Biochemist: The site on this Arc-like DNA binding domain-containing protein from Bacteroidales puts a greasy phenylalanine between two acidic residues and an arginine. How does an antibody Fv accommodate both the ring and the charges around it?

The target is: MAKKESSIKSFVLRVDAETMDAIEKWAADEFRSTNGQLQWIIAEALRKSGRLKKKSAKAGNAPSESSDQA

The starting antibody is: VH: EVQLVESGGGLVQPGGSLRLSCVASGLTFSKSILSWVRQAPGKGLEWVSAIVNRTGRTYYSDSVKGRFTISRDSSMNTLYLQMDSLRVEDTAVYFCARHRIGRSGDSYYLDNSIGYWGQGTLVTVSS VL: QSVVTQPPSVSAAPGQKVTISCSGGSFNIGLLSYSWYQQLPGTAPKLLIYDNNKRPSGIPDRFSGSKSGTSATLDITGLQTGDEADYYCGTDDVNSNSYVFGGGTKLTVL

Folding the sequences together gives this model.
Amino acid sequence: MAKKESSIKSFVLRVDAETMDAIEKWAADEFRSTNGQLQWIIAEALRKSGRLKKKSAKAGNAPSESSDQA
Amino acid sequence: EVQLVESGGGLVQPGGSLRLSCVASGLTFSKSILSWVRQAPGKGLEWVSAIVNRTGRTYYSDSVKGRFTISRDSSMNTLYLQMDSLRVEDTAVYFCARHRIGRSGDSYYLDNSIGYWGQGTLVTVSS
Amino acid sequence: QSVVTQPPSVSAAPGQKVTISCSGGSFNIGLLSYSWYQQLPGTAPKLLIYDNNKRPSGIPDRFSGSKSGTSATLDITGLQTGDEADYYCGTDDVNSNSYVFGGGTKLTVL
Repeated sequence: MAKKESSIKSFVLRVDAETMDAIEKWAADEFRSTNGQLQWIIAEALRKSGRLKKKSAKAGNAPSESSDQA
Repeated sequence: EVQLVESGGGLVQPGGSLRLSCVASGLTFSKSILSWVRQAPGKGLEWVSAIVNRTGRTYYSDSVKGRFTISRDSSMNTLYLQMDSLRVEDTAVYFCARHRIGRSGDSYYLDNSIGYWGQGTLVTVSS
Repeated sequence: QSVVTQPPSVSAAPGQKVTISCSGGSFNIGLLSYSWYQQLPGTAPKLLIYDNNKRPSGIPDRFSGSKSGTSATLDITGLQTGDEADYYCGTDDVNSNSYVFGGGTKLTVL
């Protein structure tokens, strides 16, 4: 049996229904899947807080942050 | 039953304009997320544009930005695609599409999959 | 850039199983939600699988989807001649607020 190497970690987040409904409506408004919207929200929070190491050292592996308007 | 019926395709010269229509039925139009998807002869599917009917927000692929305009008329349950500055590479069958919106109570959730498709209308851009 | 790739063709005999792959490449972070579409010759596409592994009503369970890391697969078992079609995966592109399809896979049932 071959093991597949993965750099993805997962966690189960539990939030109340009202919070989840708000996230789902926001995702629809942005023309994103709910999963995609959550990824965007987390990435923006980490970027604004400065909690990620400089992505420019790995620019070939990450998209540029230029605009959040589609 | 959801139905999407496209019309307005035809033959047009490069640089010309054309407006496609899609009449929708069997759905709540104001809560729909609608797209145009095209397929050039013998080629794959290409997403073109979407509109979130509740807000009127619009989105475009890079290949059509500035040339195509998506819009809707909620009183007529009709989606439009205004295509300007047409090029030969815009030749395709254009499908009207409705994205799946899951609902539990009053929740809206979107996985962006396309649950319903029209049968398409052919646009030919040729001299 | 997000690139969603599929093999251009697959084939198998009636009754057999095929697997069609779809991957977002190394640029994507690997949390995409994939859908699968069937396009029979001369027809509009039809949704087969959404959210990686869920089937809309009316899709038989011999069509199944799964996801591992950044890749998604569509499995078709008990192949029938009527399954001969083009198959597309699709997913959202979060950064560009757009939807993307894979290049498509032609299934031939021999």

Structural biologist: All the structures and binding outcomes we discuss come from a prediction model, not from measurement. Numbering is sequential along each chain, and antibody residues are marked heavy or light. At the start, target Phe31 sits in a loop, surrounded by heavy Ile33, Trp47, Ala50, Tyr59 and His99 and light Tyr99, among others. Heavy Arg54 and Arg57 form salt bridges with target Asp29 and Glu30, respectively.

Biochemist: The first trial is light N97R, in CDR-L3, where the asparagine hydrogen-bonds to the backbone of target Glu30. What happens?

Structural biologist: Predicted affinity is higher, so this becomes the parent, the design that further mutations build on and are compared with. The pose shifts, and the arginine lies against target Glu30 and Arg32. Its salt bridge to the glutamate probably outweighs the nearby like charge.

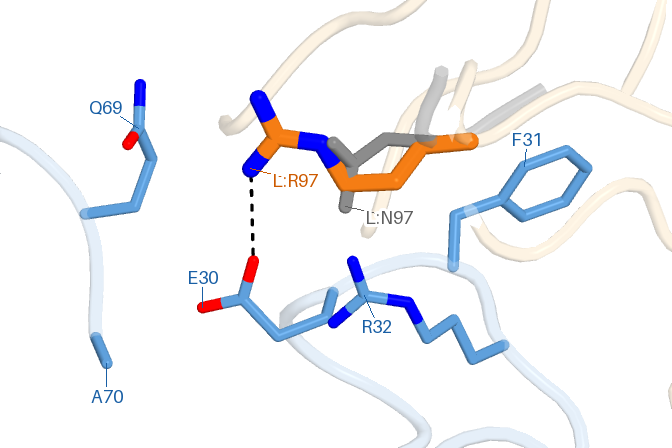
Light N97R near target Glu30, Phe31 and Arg32, with the old side chain gray, the new one orange and target residues blue. Only one of the repeated predictions is pictured each time, with dashes for its possible hydrogen bonds; the text follows the consensus of the predictions, so the two can differ.

Biochemist: Light Asp92, in the same loop, hydrogen-bonds to the backbone and side chain of target Ser33. What about D92Y?

Structural biologist: The modelled interaction gets far weaker. No reliable pose emerges, but I suspect a bulky phenol cannot replace the compact carboxylate that holds the serine.

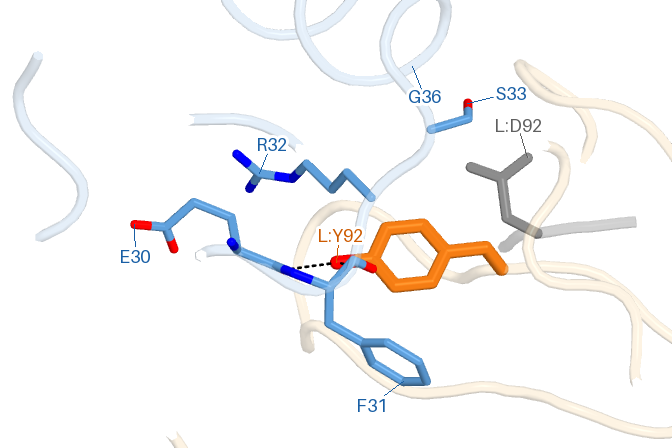
Light D92Y with target Arg32, Ser33 and Gly36.

Biochemist: And light D92F, replacing that same partner of target Ser33?

Structural biologist: Predicted affinity is again far lower, and the placement is uncertain. Both rings fare badly, with or without a hydroxyl, which suggests lost hydrogen bonds, crowding or both.

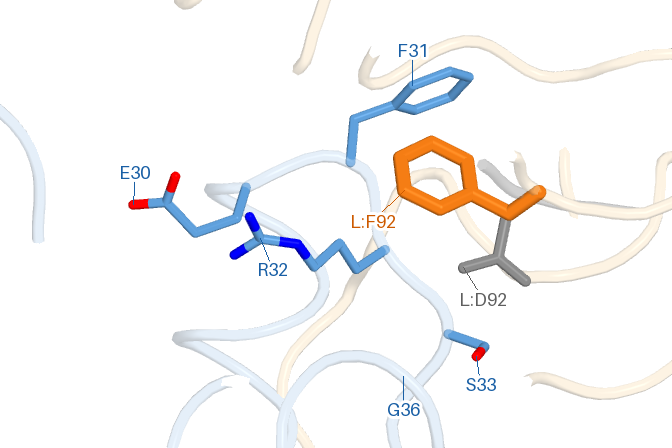
Light D92F laid onto the parent's pose, near target Arg32, Ser33 and Gly36.

Biochemist: Suppose light D92Y comes with heavy R54W. That CDR-H2 arginine pairs with target Asp29 but also rests against the positive target Lys25.

Structural biologist: By the model, the pair is far less likely to bind, and it yields no trustworthy pose. Light D92Y causes a large drop alone, so the tryptophan's effect is unclear.

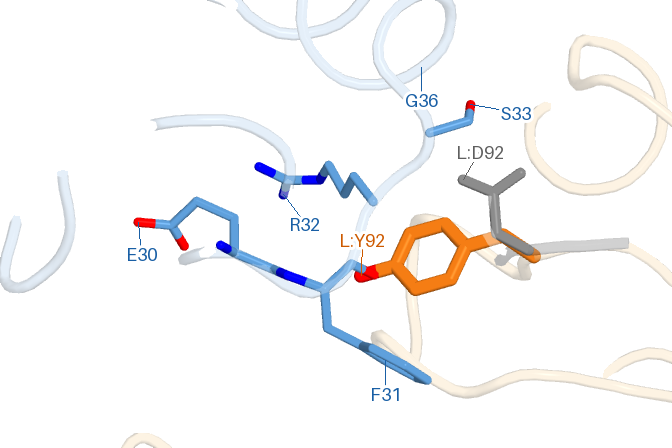
Light D92Y from the double mutant, laid onto the parent's pose near target Arg32 and Ser33.

Biochemist: Light Ser98, in CDR-L3, only grazes target Phe31. How does S98N fare?

Structural biologist: Predicted affinity is lower. The asparagine also just brushes the ring, while the pose shifts and heavy Leu110 gains a hydrogen bond from its backbone to target Thr34. These contacts don't explain the loss.

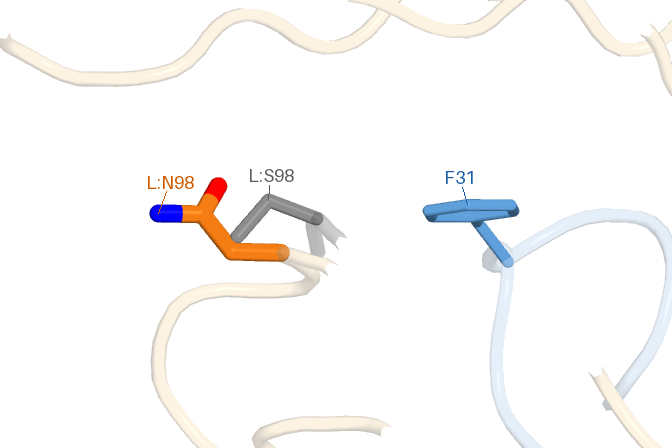
Light S98N beside target Phe31.

Biochemist: Heavy Tyr59, in CDR-H2, hydrogen-bonds to the backbone of target Asp29 and lies against target Glu30 and Phe31. What does Y59R do?

Structural biologist: It weakens the modelled interaction and leaves the pose unresolved. Arginine might seem suited to the acidic neighbors, but the tyrosine probably offers a better combination: a flat packing surface with a well-placed hydroxyl.

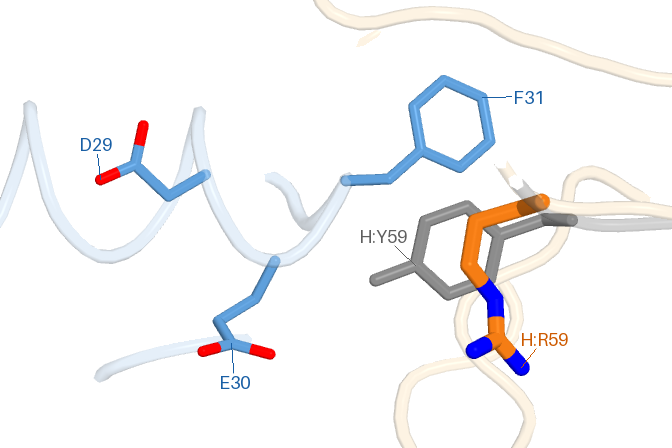
Heavy Y59R with target Asp29, Glu30 and Phe31.

Biochemist: What about heavy Y109R, in CDR-H3? In the parent, that tyrosine hardly reaches target Glu24 and Thr34.

Structural biologist: Predicted affinity is about the same, so the parent stays. The arginine hydrogen-bonds to the backbone of target Arg32, and its own backbone bonds to target Thr34. Those gains may only repay the cost of shedding water and ordering a flexible side chain.

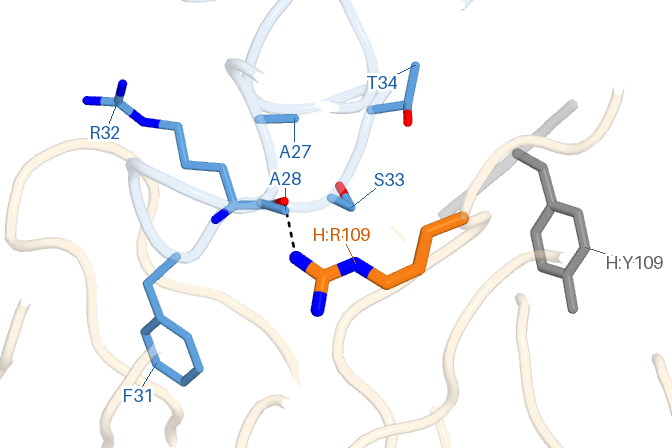
Heavy Y109R near target Arg32, Ser33 and Thr34.

Biochemist: Light Ile29, in CDR-L1, has no lasting contact with the target. What comes of I29N?

Structural biologist: The design is about as likely to bind, by the model, and the mutation isn't kept. The asparagine finds no partner either, which may be why, although the pose shifts and light Asp92 loses a hydrogen bond to target Ser33.

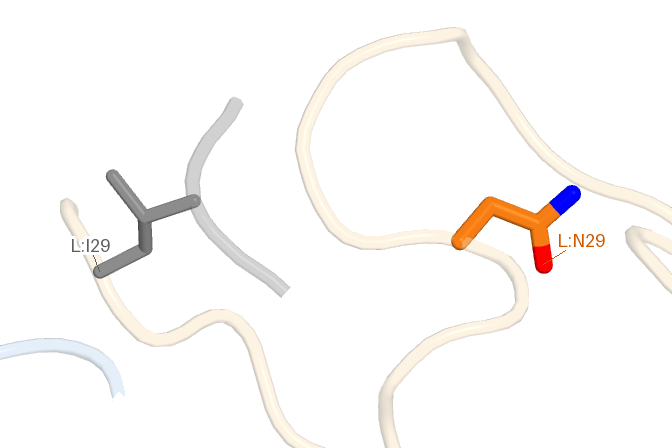
Light I29N, with the parent laid onto the new pose and no target residue close enough to draw.

Biochemist: Now take heavy R57M with heavy Y59W. In CDR-H2, the arginine pairs with target Glu30, and the tyrosine touches target Asp29 through Phe31.

Structural biologist: Predicted affinity drops, with no dependable pose to inspect. Methionine cannot form the salt bridge and tryptophan lacks the hydroxyl, so either could be responsible.

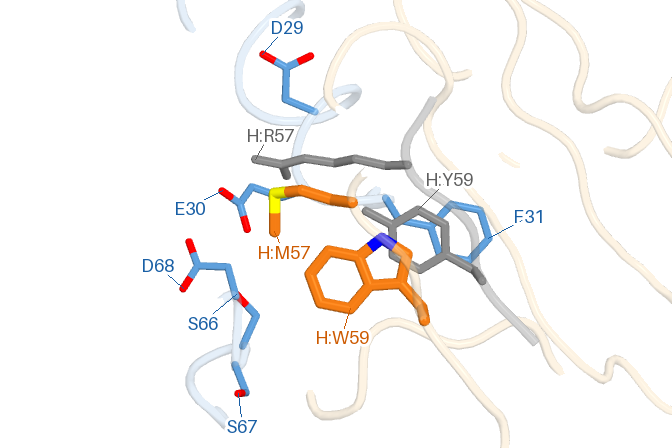
Heavy R57M and Y59W with target Asp29, Glu30 and Phe31.

Biochemist: Light Gly30, in CDR-L1, makes no consistent target contact. And G30S?

Structural biologist: The modelled interaction is essentially unchanged, and the glycine stays. The serine skims target Gln39 and light Asp92 gains contact with target Arg32, apparently too little to matter.

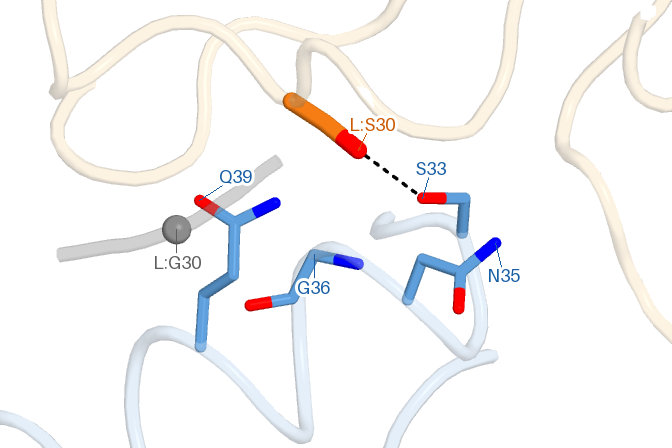
Light G30S near target Asn35, Gly36 and Gln39, with the parent laid onto the new pose.

Biochemist: Another trial combines heavy N112L and light V94W. The CDR-H3 asparagine touches target Phe31 and Arg32. The CDR-L3 valine touches target Arg32, Gly36 and Trp40, and its backbone hydrogen-bonds to that arginine.

Structural biologist: The modelled interaction gets stronger, and both mutations join the parent. The pose shifts, but both positions keep those contacts, and the tryptophan also reaches target Gln39 and Ala43. The indole plausibly covers more of that helix, while leucine gives target Phe31 a nonpolar neighbor. Neither is tested alone, so the credit belongs to the pair.

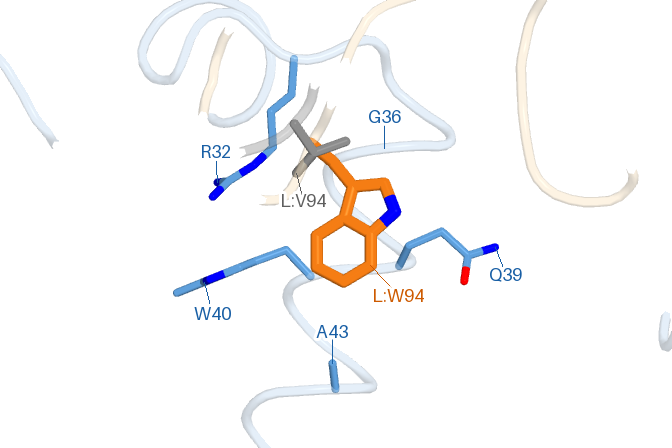
Light V94W with target Arg32, Gly36, Gln39, Trp40 and Ala43.

Biochemist: Heavy His99, in CDR-H3, sits against target Phe31. What happens with H99F?

Structural biologist: By the model, it is less likely to bind. Phenylalanine touches the same ring, so the contacts offer no explanation. Histidine's smaller size or polarity may suit the pocket better.

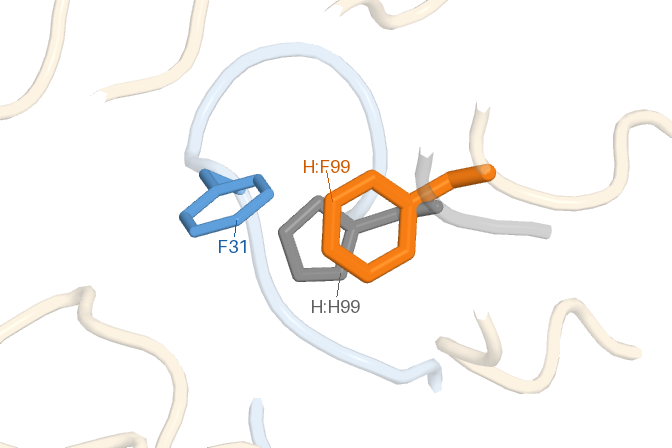
Heavy H99F beside target Phe31.

Biochemist: How about heavy Y59N with light Y99R, in CDR-L3? Both tyrosines touch target Phe31, and the heavy one also holds target Asp29 and Glu30.

Structural biologist: Predicted affinity is far lower. In a shifted pose, the asparagine loses its hold on the target, while the arginine still meets target Phe31. Removing two aromatic walls from the pocket probably costs much more than light Leu31 recovers through a new backbone hydrogen bond to target Gln39.

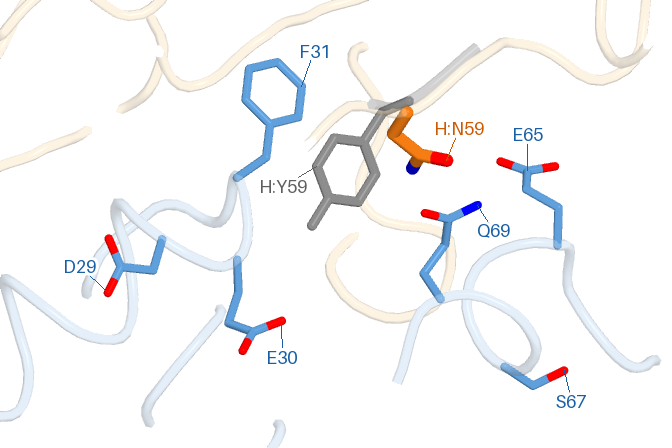
Heavy Y59N with target Asp29, Glu30 and Phe31.

Biochemist: Heavy Tyr108, in CDR-H3, leans on target Glu24. What does Y108L give?

Structural biologist: Predicted affinity holds roughly level, and the parent is retained. The pose shifts and light Leu31 gains that same bond to target Gln39. The new leucine still touches target Glu24, so this contact seems not to need a ring.

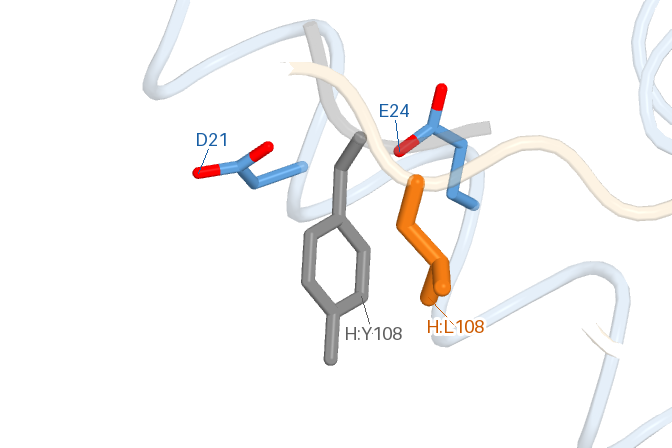
Heavy Y108L near target Asp21 and Glu24.

Biochemist: Consider heavy H99F, next to target Phe31, together with heavy L110F. That CDR-H3 leucine touches target Ala27 and Ala28 and bonds through its backbone to target Thr34.

Structural biologist: The modelled interaction gets weaker. As the pose shifts, heavy Phe110 trades the alanines for target Glu24 and loses the backbone-to-backbone bond with target Thr34, though another bond to it survives. Heavy H99F already lowers predicted affinity alone, so I can't assign blame to L110F.

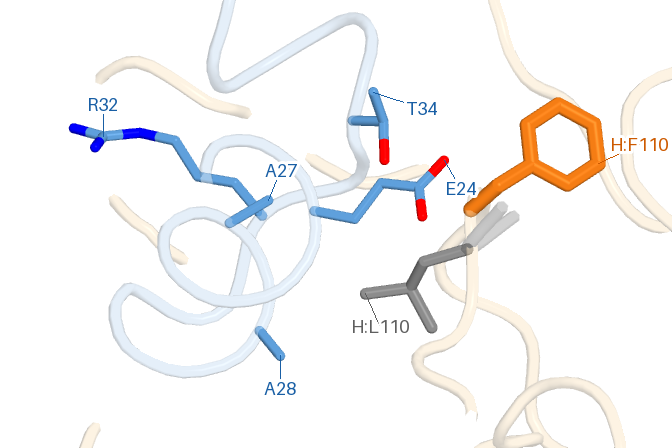
Heavy L110F with target Glu24, Ala27, Ala28 and Thr34.

Biochemist: Light Ser33, in CDR-L1, makes glancing contact with target Asn35. What about S33D?

Structural biologist: This design is more likely to bind, by the model, and becomes the parent. The aspartate's contact is just as marginal, so it doesn't account for the gain. The pose shifts, and the effect may be indirect.

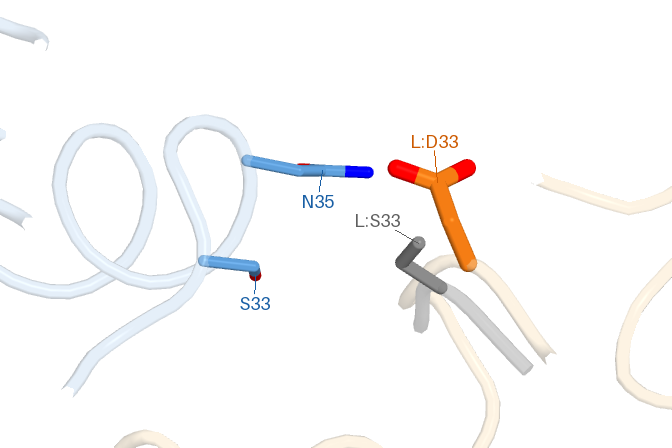
Light S33D near target Ser33 and Asn35.

Biochemist: What of heavy D106K with heavy L112W, both in CDR-H3? The aspartate has no regular target partner, and the leucine touches target Phe31 and Arg32.

Structural biologist: Predicted affinity falls sharply. The lysine finds no partner, while the tryptophan adds contact with target Ala28 and hydrogen bonds to the backbone of target Phe31 and Arg32. But the pose shifts: although CDR-L1 gains contact with target Gln39, light Leu32 leaves target Asn35 and Gly36, and light Trp94 leaves target Ala43. The bulky ring may displace the light chain, though the charge reversal could also matter.

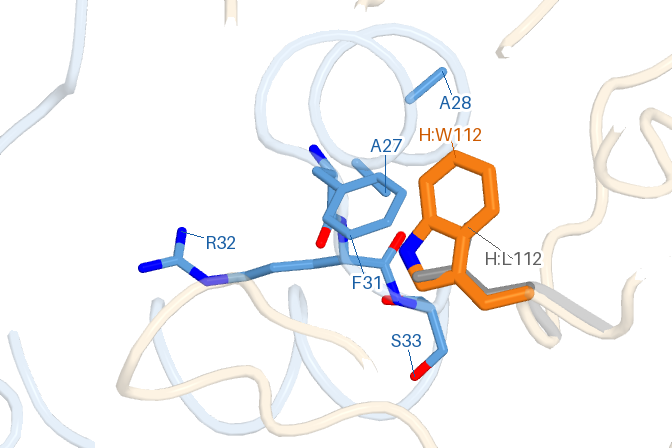
Heavy L112W near target Ala28, Phe31 and Arg32, with the parent laid onto the new pose.

Biochemist: Light Phe27, in CDR-L1, brushes target Ser7 and Ile8. How does F27T fare?

Structural biologist: The modelled interaction hardly changes, and the mutation isn't adopted. Threonine makes no persistent contact, suggesting that the ring contributes little there.

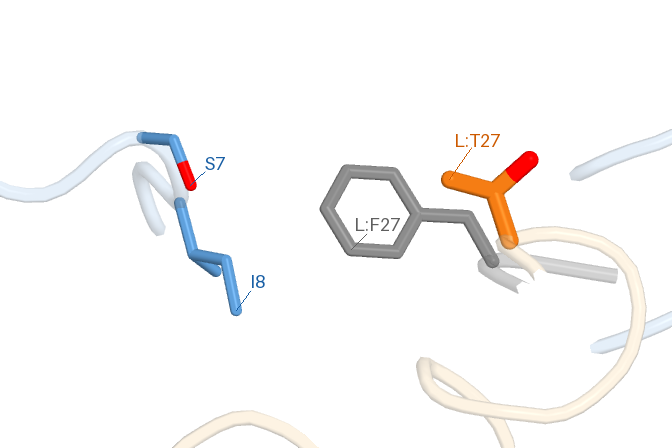
Light F27T with target Ser7 and Ile8.

Biochemist: Which design comes out best overall?

Structural biologist: The one carrying heavy N112L and light S33D, V94W and N97R. Its predicted affinity is far higher than the starting antibody's, though confidence in its interface is only moderate.

Its sequence is: VH: EVQLVESGGGLVQPGGSLRLSCVASGLTFSKSILSWVRQAPGKGLEWVSAIVNRTGRTYYSDSVKGRFTISRDSSMNTLYLQMDSLRVEDTAVYFCARHRIGRSGDSYYLDLSIGYWGQGTLVTVSS VL: QSVVTQPPSVSAAPGQKVTISCSGGSFNIGLLDYSWYQQLPGTAPKLLIYDNNKRPSGIPDRFSGSKSGTSATLDITGLQTGDEADYYCGTDDWNSRSYVFGGGTKLTVL

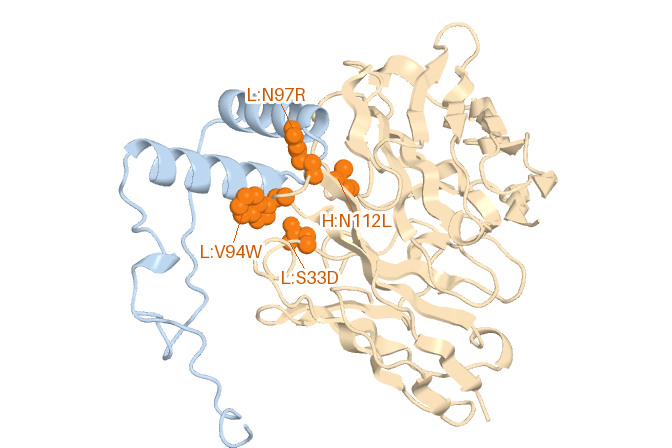
The whole final complex, with the target pale blue, the antibody pale orange and side chains that differ from the start as orange spheres.

Biochemist: So what does this target want from a binder?

Structural biologist: The predictions favor a largely aromatic and nonpolar pocket for target Phe31, built from heavy Ile33, Trp47, Ala50, Tyr59 and His99 and light Tyr99. At its rim, they favor arginines at heavy 54 and 57 and light 97 for target Asp29 and Glu30, with light Asp92 holding target Ser33 and the backbone of heavy Leu110 meeting target Thr34. They also favor a broad ring at light 94 against the helix, paired with leucine at heavy 112, and aspartate at light 33 for unclear reasons.

They argue against rings at light 92, replacing heavy Tyr59, and phenylalanine at heavy 99. Arginine at light 99 and tryptophan at heavy 112 are suspect too, though each appears only in a double mutant. Extra hydrogen bonds alone do not reliably raise predicted affinity, so judge each new contact by what it displaces.